# A nanobody against ribonuclease P protein

The target is the ribonuclease P protein component of an unclassified Desulfotomaculum.

Target sequence: MSSCFRIIKKNREFRWVFRVGRSVSNSSLVLYIRRNKDSSEKRFGFSVGKKVGKAVVRNRVKRLLKEICRVNKEVFPCGNDYVIIARKSAALENYHTLLDKLFLLLKKNQGGRAAGKASLGKTSLGKT

Starting nanobody, numbered sequentially along its chain: EVQLVESGGGLVQAGGSLRLSCVASGIILGNNAMAWYRQPPGNERDWVATIVREYQFYADSVKGRFTVSRDNAKNTLYLQMNSLEPEDTATYYCWDKRRRIWGQGTLVTVSS

A model of the two together, with the target as the first chain:
């Protein structure tokens, strides 16, 4: 069990991920991914804005997303910062549904970054 | 009592294939989050693959060569290992993530 579960706290770090990271989304979630400096580390940020609902709802959604990532941290490749943004429809969704939607996003990102090719932005650049 | 029992390990030449099984007793695997880990001699346990419901995830070192699956009718988790390399030599463990239960392990030795 190598990397610990680390949380992004500073607003500056969120903005950096939003600016330079790549994103994938669905009806409930947006997942931003950015390469970080420490290839052995991974960090998670969670953003649940007022559009999702009242504070109780926002805290519940945030807690569910944190738990999903914490339990399944090994499936998120090291060397990245991950920011998960909840959209309005997440307000009514349970653990199982949020897990499905997040994992579909992670698979979509991994599919677009085939093994070795994600670090090979050159392959994508060479094909463009 | 809940038990996970791995089998299918053995000695195989590089380039060969093995299928590992993890049979659960005392529980029904169903859609449970399950994983395979491996421990090379003298090293820590390394993550190999995870299956959660219908989603499969793999460590980069095994992606494209290993496939995790399960057969709910047999209450069994599988790891199909193809194109084996000497670096794949390890004791392989199945892991029930929710219950935090390890199997006893099955040894895989890949000769060059």
């Amino acid at each position: 069990m190598s990397s610990c579960f680390r949380i992004i706290k500073k607003n500056r770090e969120f903005r950096w991920v939003f600016r330079v990271g790549r994103s994938v989304s669905n009806s409930s979630l947006v997942l931003y991914i950015r390469r970080n400096k420490d290839s052995s580390e991974k960090r998670f940020g969670f953003s649940v804005g007022k559009k999702v609902g009242k504070a109780v709802v926002r805290n519940r959604v945030k807690r569910l997303l944190k738990e999903i990532c914490r339990v399944n941290k090994e499936v998120f490749p090291c060397g990245n910062d991950y920011v998960i943004i909840a959209r309005k429809s997440a307000a009514l969704e349970n653990y199982h549904t949020l897990l499905d939607k997040l994992f579909l996003l992670l698979k979509k990102n991994q599919g677009g970054r085939a093994a070795g090719k994600a670090s090979l932005g050159k392959t994508s650049l060479g094909k463009t | 009592e809940v038990q996970l029992v791995e089998s299918g390990g053995g000695l195989v030449q590089a380039g060969g294939s093995l299928r590992l099984s993890c049979v659960a007793s005392g529980i029904i695997l169903g859609n449970n989050a399950m994983a395979w880990y491996r421990q090379p001699p003298g090293n820590e346990r390394d993550w190999v693959a995870t299956i959660v419901r219908e989603y499969q995830f793999y460590a980069d070192s095994v992606k494209g060569r290993f496939t995790v699956s399960r057969d709910n009718a047999k209450n069994t988790l599988y790891l199909q290992m193809n194109s084996l390399e000497p670096e794949d030599t390890a004791t392989y463990y199945c892991w029930d993530k929710r219950r935090r239960i390890w199997g006893q392990g099955t040894l895989v030795t890949v000769s060059s």

All structures and outcomes here are computed, with effects on binding predicted from modelled interfaces rather than measured.

## The CDR loops and the target's helices

What happens if the nanobody takes Ala33Met in CDR1, with Val52Tyr and Gln56Thr in CDR2?

Prediction: The variant ranks higher and becomes the running best. Ala33 had no steady contact, whereas Met33 reaches the target's Asn72, Leu99 and Phe103. Tyr52 keeps valine's contacts with Leu99 and Phe103 and adds a hydrogen bond to the target's Asp100. The pose shifts, and the backbone hydrogen bond from position 56 to the target's Lys107 is lost. Fuller coverage of the hydrophobic patch may outweigh that loss, though no swap is isolated.

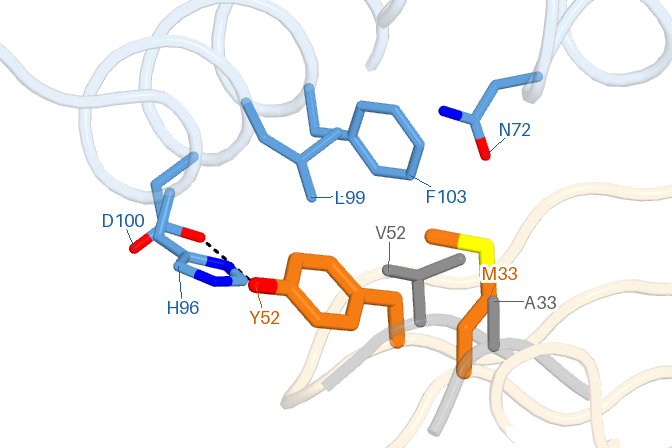
Val52Tyr and Ala33Met near target Asn72, Leu99, Asp100 and Phe103, with old side chains gray, new ones orange and target residues blue. The close-ups each come from a single predicted structure, whose polar contacts are dashed; the text follows the consensus of the predictions, so the two can differ.

How does CDR2 respond to Thr50Ser, Tyr52His and Tyr55Arg?

Prediction: Affinity decreases sharply, and no reliable pose emerges. Thr50 rested on the target's Val75, and Tyr55 on its Phe103 and Leu104. Smaller or more polar replacements may cover these nonpolar groups poorly.

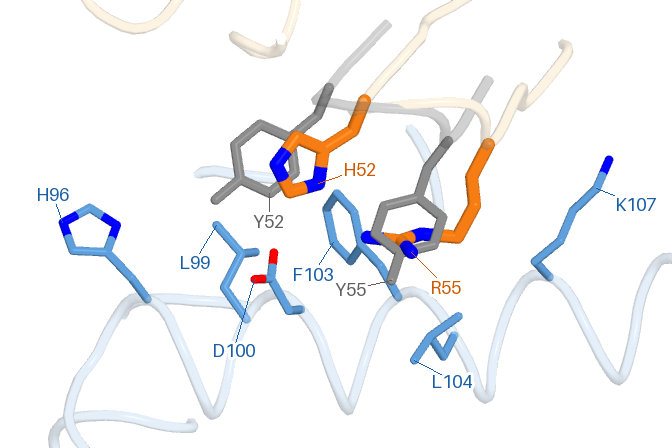
Tyr55Arg and Tyr52His near target Asp100, Phe103 and Leu104.

What about Asn31His in CDR1 together with Arg98Trp in CDR3?

Prediction: The variant is expected to be a stronger binder, and both swaps join the running best. The pose shifts, but neither position touches the target steadily before or after, so the contacts leave the gain unexplained.

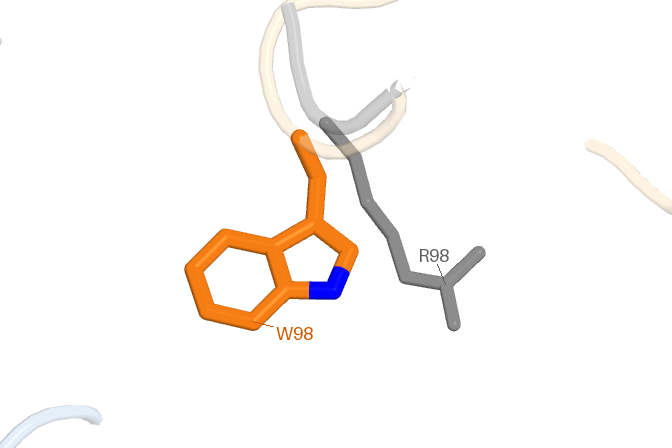
Arg98Trp, with no target residue close enough to draw.

## The CDR2 aromatics and the Phe103 helix

How do Tyr52Phe, Thr56Tyr and Phe57Trp fare together?

Prediction: The modelled interface deteriorates greatly, leaving the pose uncertain. Phe52 lacks the hydroxyl for bonding to the target's Asp100. Thr56 only grazed the target, but Phe57 lay against its Val75, Phe103, Leu106 and Gln110, where tryptophan may be too bulky.

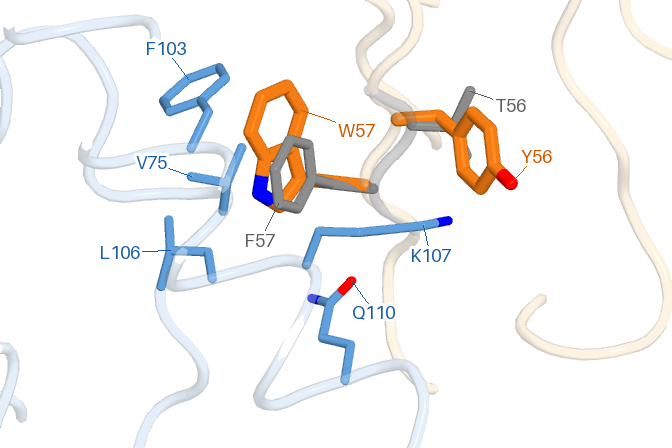
Phe57Trp and Thr56Tyr, laid onto the earlier pose, near target Val75, Phe103 and Gln110.

And what of Thr56Ser with Phe57Tyr?

Prediction: This variant ranks lower. Ser56 remains marginal, while Tyr57 keeps phenylalanine's contacts and adds a hydrogen bond to the backbone of the target's Phe103. Bringing a hydroxyl into this largely nonpolar site may cost more in lost water contacts than the bond repays.

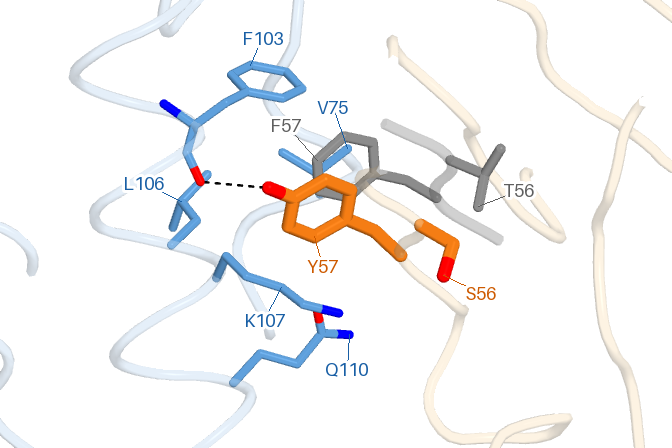
Phe57Tyr and Thr56Ser near target Phe103, Leu106 and Gln110.

Suppose the nanobody takes Tyr52His and Tyr55Pro?

Prediction: Affinity is essentially unchanged, and the running best stays. In a shifted pose, His52 still touches the target's Leu99 and Phe103 and hydrogen-bonds to Asp100. Pro55 gives up the target's Phe103 but keeps Leu104 and Lys107. Evidently neither position strictly needs tyrosine.

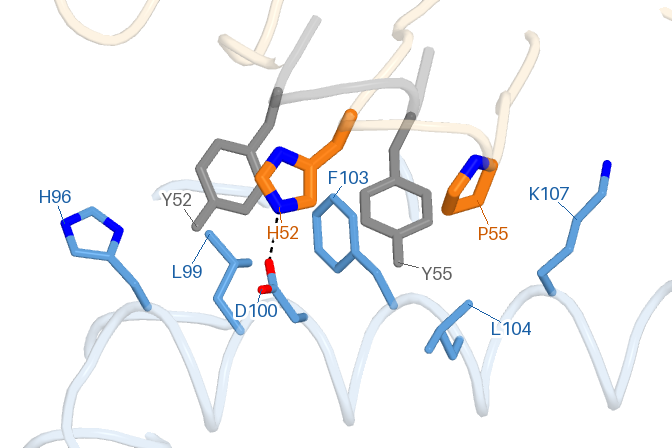
Tyr52His and Tyr55Pro near target Asp100, Phe103 and Leu104.

## Binder positions 52, 55 and 97

What follows from Tyr55Arg with Lys97Ser in CDR3?

Prediction: The variant is expected to be a much weaker binder. Lys97 formed a salt bridge with the target's Glu74 and a hydrogen bond to the backbone of Val71, and the short, neutral serine makes neither. The pose shifts, and Arg55 loses the target's Phe103 while placing a positive charge beside its Lys107. Either swap could be costly.

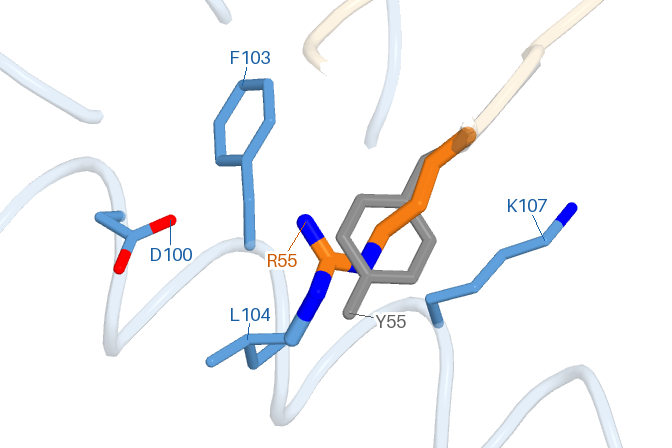
Tyr55Arg near target Leu104 and Lys107, with the old binder laid onto the new pose.

How does Tyr55Asp fare alongside Leu29Ile in CDR1?

Prediction: Affinity decreases. Position 29 has no steady contact either way. Asp55 leaves the target's Phe103 and only brushes Leu104 and Lys107, suggesting that a short acid cannot replace nonpolar packing. In the shifted pose, the binder's Trp98 meets the target's Tyr95 and Leu99, without making up the difference.

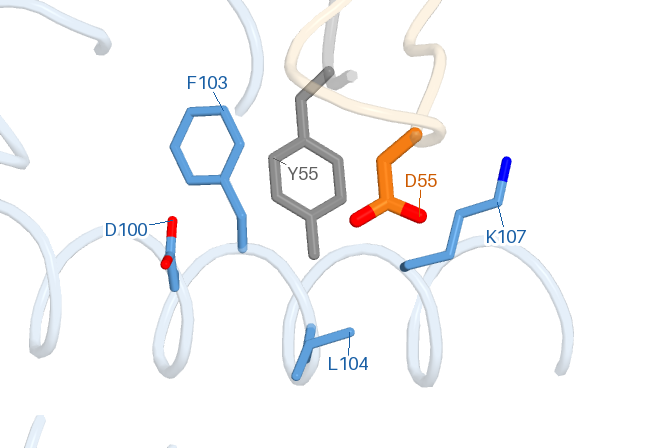
Tyr55Asp near target Phe103, Leu104 and Lys107.

What if Tyr55Asp is paired with Tyr52Val?

Prediction: The variant ranks far lower and has no dependable pose. Both tyrosines lay on the target's Phe103, and valine cannot reproduce the side-chain hydrogen bond to Asp100. Shortening both residues probably leaves too little grip on this helix.

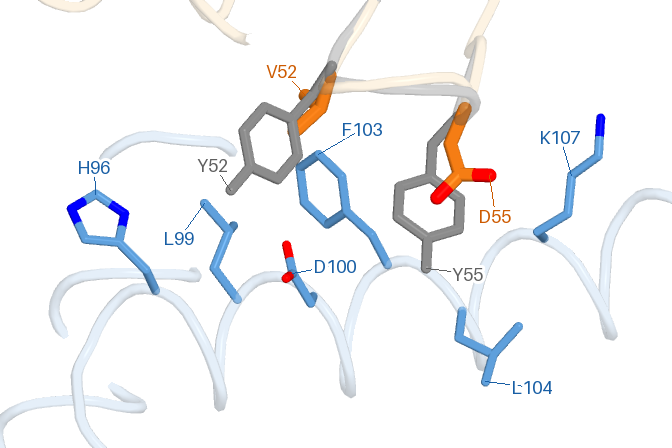
Tyr52Val and Tyr55Asp, laid onto the earlier pose, near target Asp100, Phe103 and Leu104.

And Tyr52Val with Tyr55Thr?

Prediction: The modelled interface deteriorates. Val52 retains only the target's Phe103, and Thr55 only its Lys107. These short side chains give up contacts with Leu99, Asp100 and Leu104, a plausible source of the decline.

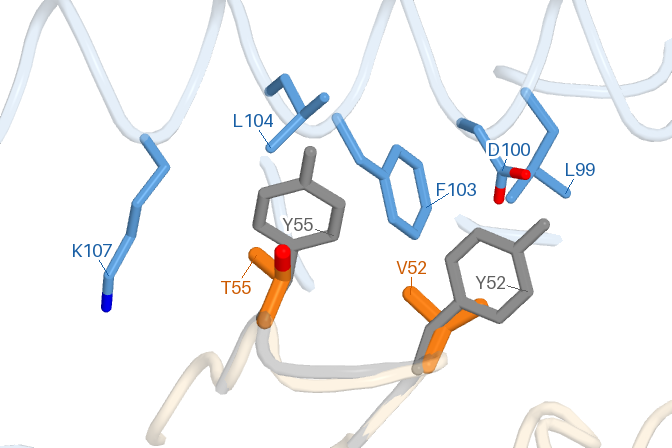
Tyr52Val and Tyr55Thr near target Phe103 and Lys107, with the old binder laid onto the new pose.

Where does Tyr52Leu with Phe57Tyr lead?

Prediction: Affinity falls steeply, and the binder cannot be placed with confidence. Leucine has no polar group to offer the target's Asp100, while Tyr57 again adds a hydroxyl to a mostly hydrophobic site. Their separate effects are unknown.

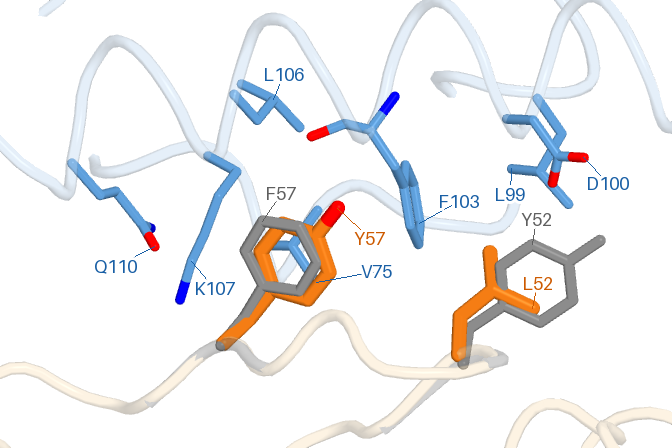
Phe57Tyr and Tyr52Leu, laid onto the earlier pose, near target Val75, Asp100 and Phe103.

What do Tyr52Gly, Tyr55Ile and Lys97Arg do in combination?

Prediction: A much weaker binder is expected, with no settled pose. Glycine removes the whole side chain that covered the target's Leu99, Asp100 and Phe103. That could mask whether isoleucine suits the helix, or whether arginine can take over lysine's pairing with the target's Glu74.

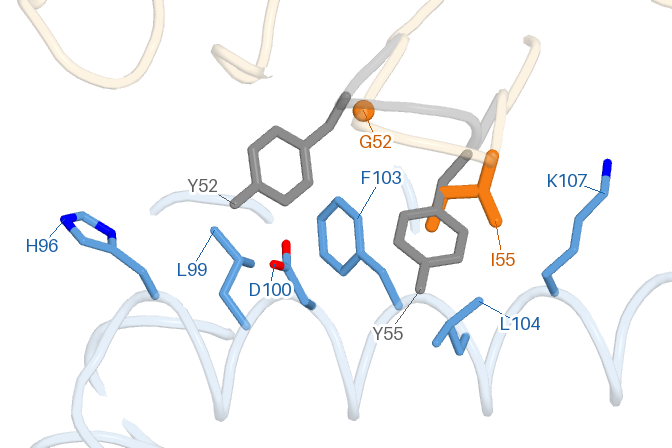
Tyr55Ile and Tyr52Gly near target Leu99, Asp100, Phe103 and Leu104.

How about Tyr52Val together with Lys97Tyr?

Prediction: The variant ranks much lower, and its pose is unresolved. The binder gives up both its hydrogen-bond donor at 52 and its charge at 97. Withdrawing partners from the target's Asp100 and Glu74 at once is a likely cause.

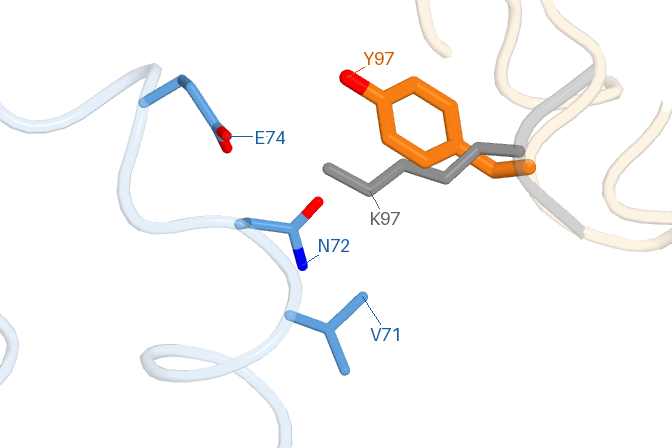
Lys97Tyr, laid onto the earlier pose, near target Val71, Asn72 and Glu74.

## The patch around the target's Asp100, Phe103 and Leu104

What comes of Gly30Arg in CDR1 with Tyr55Leu?

Prediction: Affinity increases, and this variant becomes the running best. Leu55 keeps the target's Phe103 and Leu104 and lets go of Lys107. A wholly nonpolar side chain plausibly suits those two hydrophobic neighbours. Position 30 makes no steady contact before or after, though an indirect contribution remains possible.

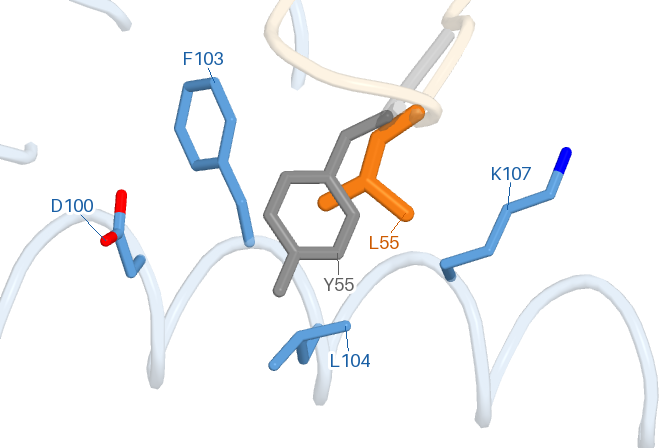
Tyr55Leu near target Phe103, Leu104 and Lys107.

What is the effect of Met33Phe with Tyr52Ile?

Prediction: The modelled interface deteriorates severely. Phe33 touches only the target's Leu99, losing Asn72 and Phe103, while Ile52 keeps only Phe103. The binder's Phe57 picks up the target's Lys107, but that is not enough. Flexible methionine may fit where a rigid ring cannot.

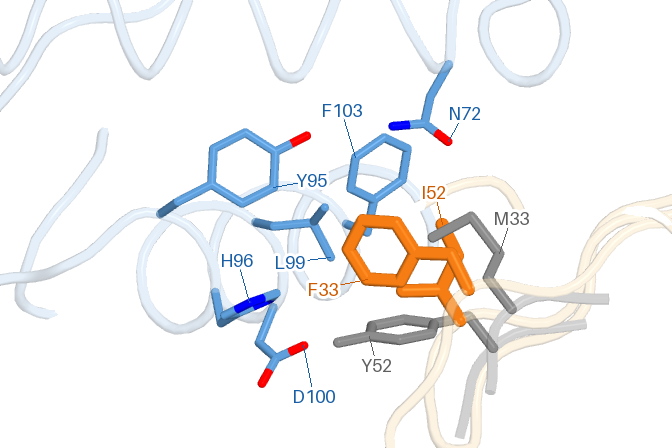
Tyr52Ile and Met33Phe near target Asn72, Leu99, Asp100 and Phe103.

How does Tyr52Val behave beside Leu55Phe?

Prediction: The variant ranks about level, so the running best stands. Val52 loses the target's Asp100, but Phe55 packs against it as well as Phe103 and Leu104. As the pose shifts, the binder's Thr50 hydrogen-bonds to the target's Glu74, Arg53 reaches its His96 and Phe57 its Lys107, while Met33 leaves its Phe103. These gains and losses seem to balance, so the hydrogen bond from position 52 is not indispensable.

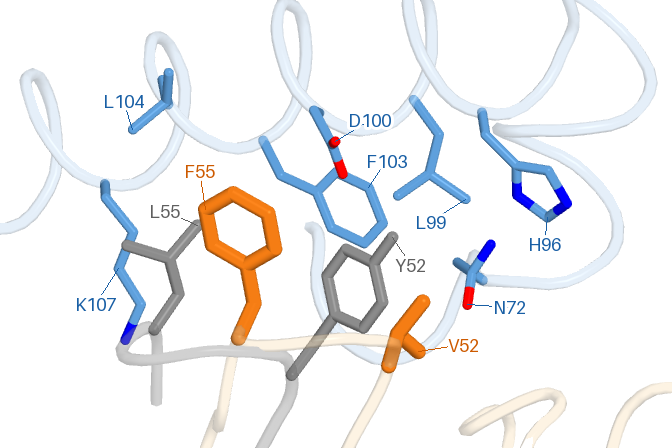
Tyr52Val and Leu55Phe near target Leu99, Asp100, Phe103 and Leu104.

What happens with Arg53Asn and Phe57Tyr in CDR2?

Prediction: Affinity drops greatly. Arg53 formed a salt bridge with the target's Asp100, which the shorter, neutral asparagine hardly reaches. In a shifted pose, Tyr57 gains the target's Gln110 and bonds to the Phe103 backbone. The lost charge pair probably matters, though the added hydroxyl may share responsibility.

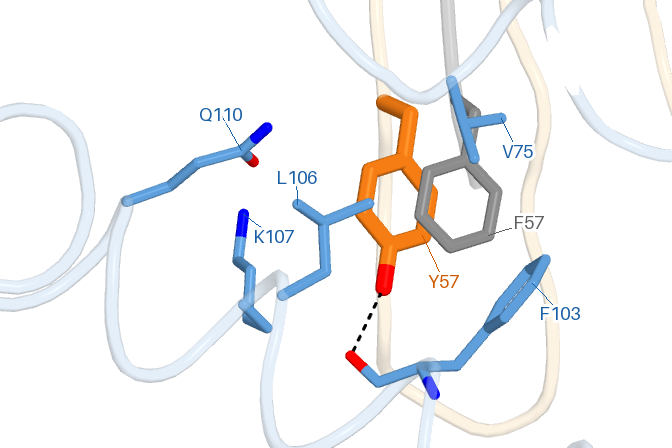
Phe57Tyr near target Val75, Phe103, Leu106 and Gln110.

And what about Tyr52Val, Phe57Tyr and Trp98Arg?

Prediction: The variant is expected to be a far weaker binder. Val52 drops the target's Asp100, and position 98 only skims its His96 either way. Tyr57 adds the target's Lys107, Gln110 and the Phe103 backbone bond. The binder's Met33 trades the target's Phe103 for Tyr95, and Lys97 gains a hydrogen bond to its Asn72. With gains as well as losses, the contacts do not account for so large a fall.

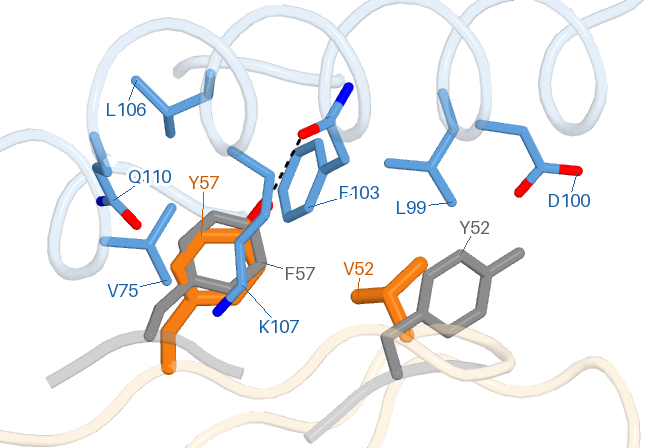
Phe57Tyr and Tyr52Val near target Leu99, Asp100, Phe103 and Lys107.

## The whole interface

The best design carries Gly30Arg, Asn31His, Ala33Met, Val52Tyr, Tyr55Leu, Gln56Thr and Arg98Trp. It ranks far higher than the start, and its modelled pose is confident.

Final sequence: EVQLVESGGGLVQAGGSLRLSCVASGIILRHNMMAWYRQPPGNERDWVATIYRELTFYADSVKGRFTVSRDNAKNTLYLQMNSLEPEDTATYYCWDKWRRIWGQGTLVTVSS

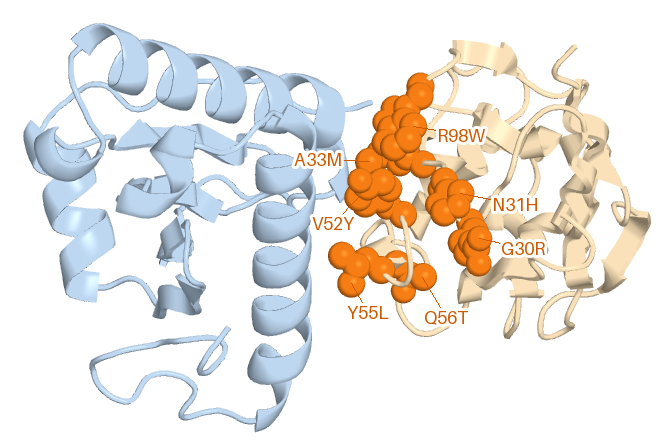
The final complex, with the target pale blue, the binder pale orange and side chains that differ from the start as orange spheres.

What does this target want from a binder? The predictions favor nonpolar coverage of its Phe103 and the surrounding Val75, Leu99, Leu104 and Leu106. The binder supplies this through flexible Met33, aromatic Tyr52 and Phe57, and hydrophobic Leu55, with Thr50 and framework Trp47 resting on Val75.

They also favor partners for two target acids: the binder's Lys97 for Glu74, and its Arg53 for Asp100, supported by a hydrogen-bonding ring at 52. Valine at 52 holds level only alongside Phe55. Binder positions 30, 31 and 98 offer no clear contact-based rule.

The predictions discourage charged or small polar residues at binder position 55, removing the charge at 53 or 97, and shortening both 52 and 55 to residues such as valine and threonine. Every variant with Tyr57 also ranks lower, even where it gains a hydrogen bond. Since all these swaps come in combinations, each preference remains an inference.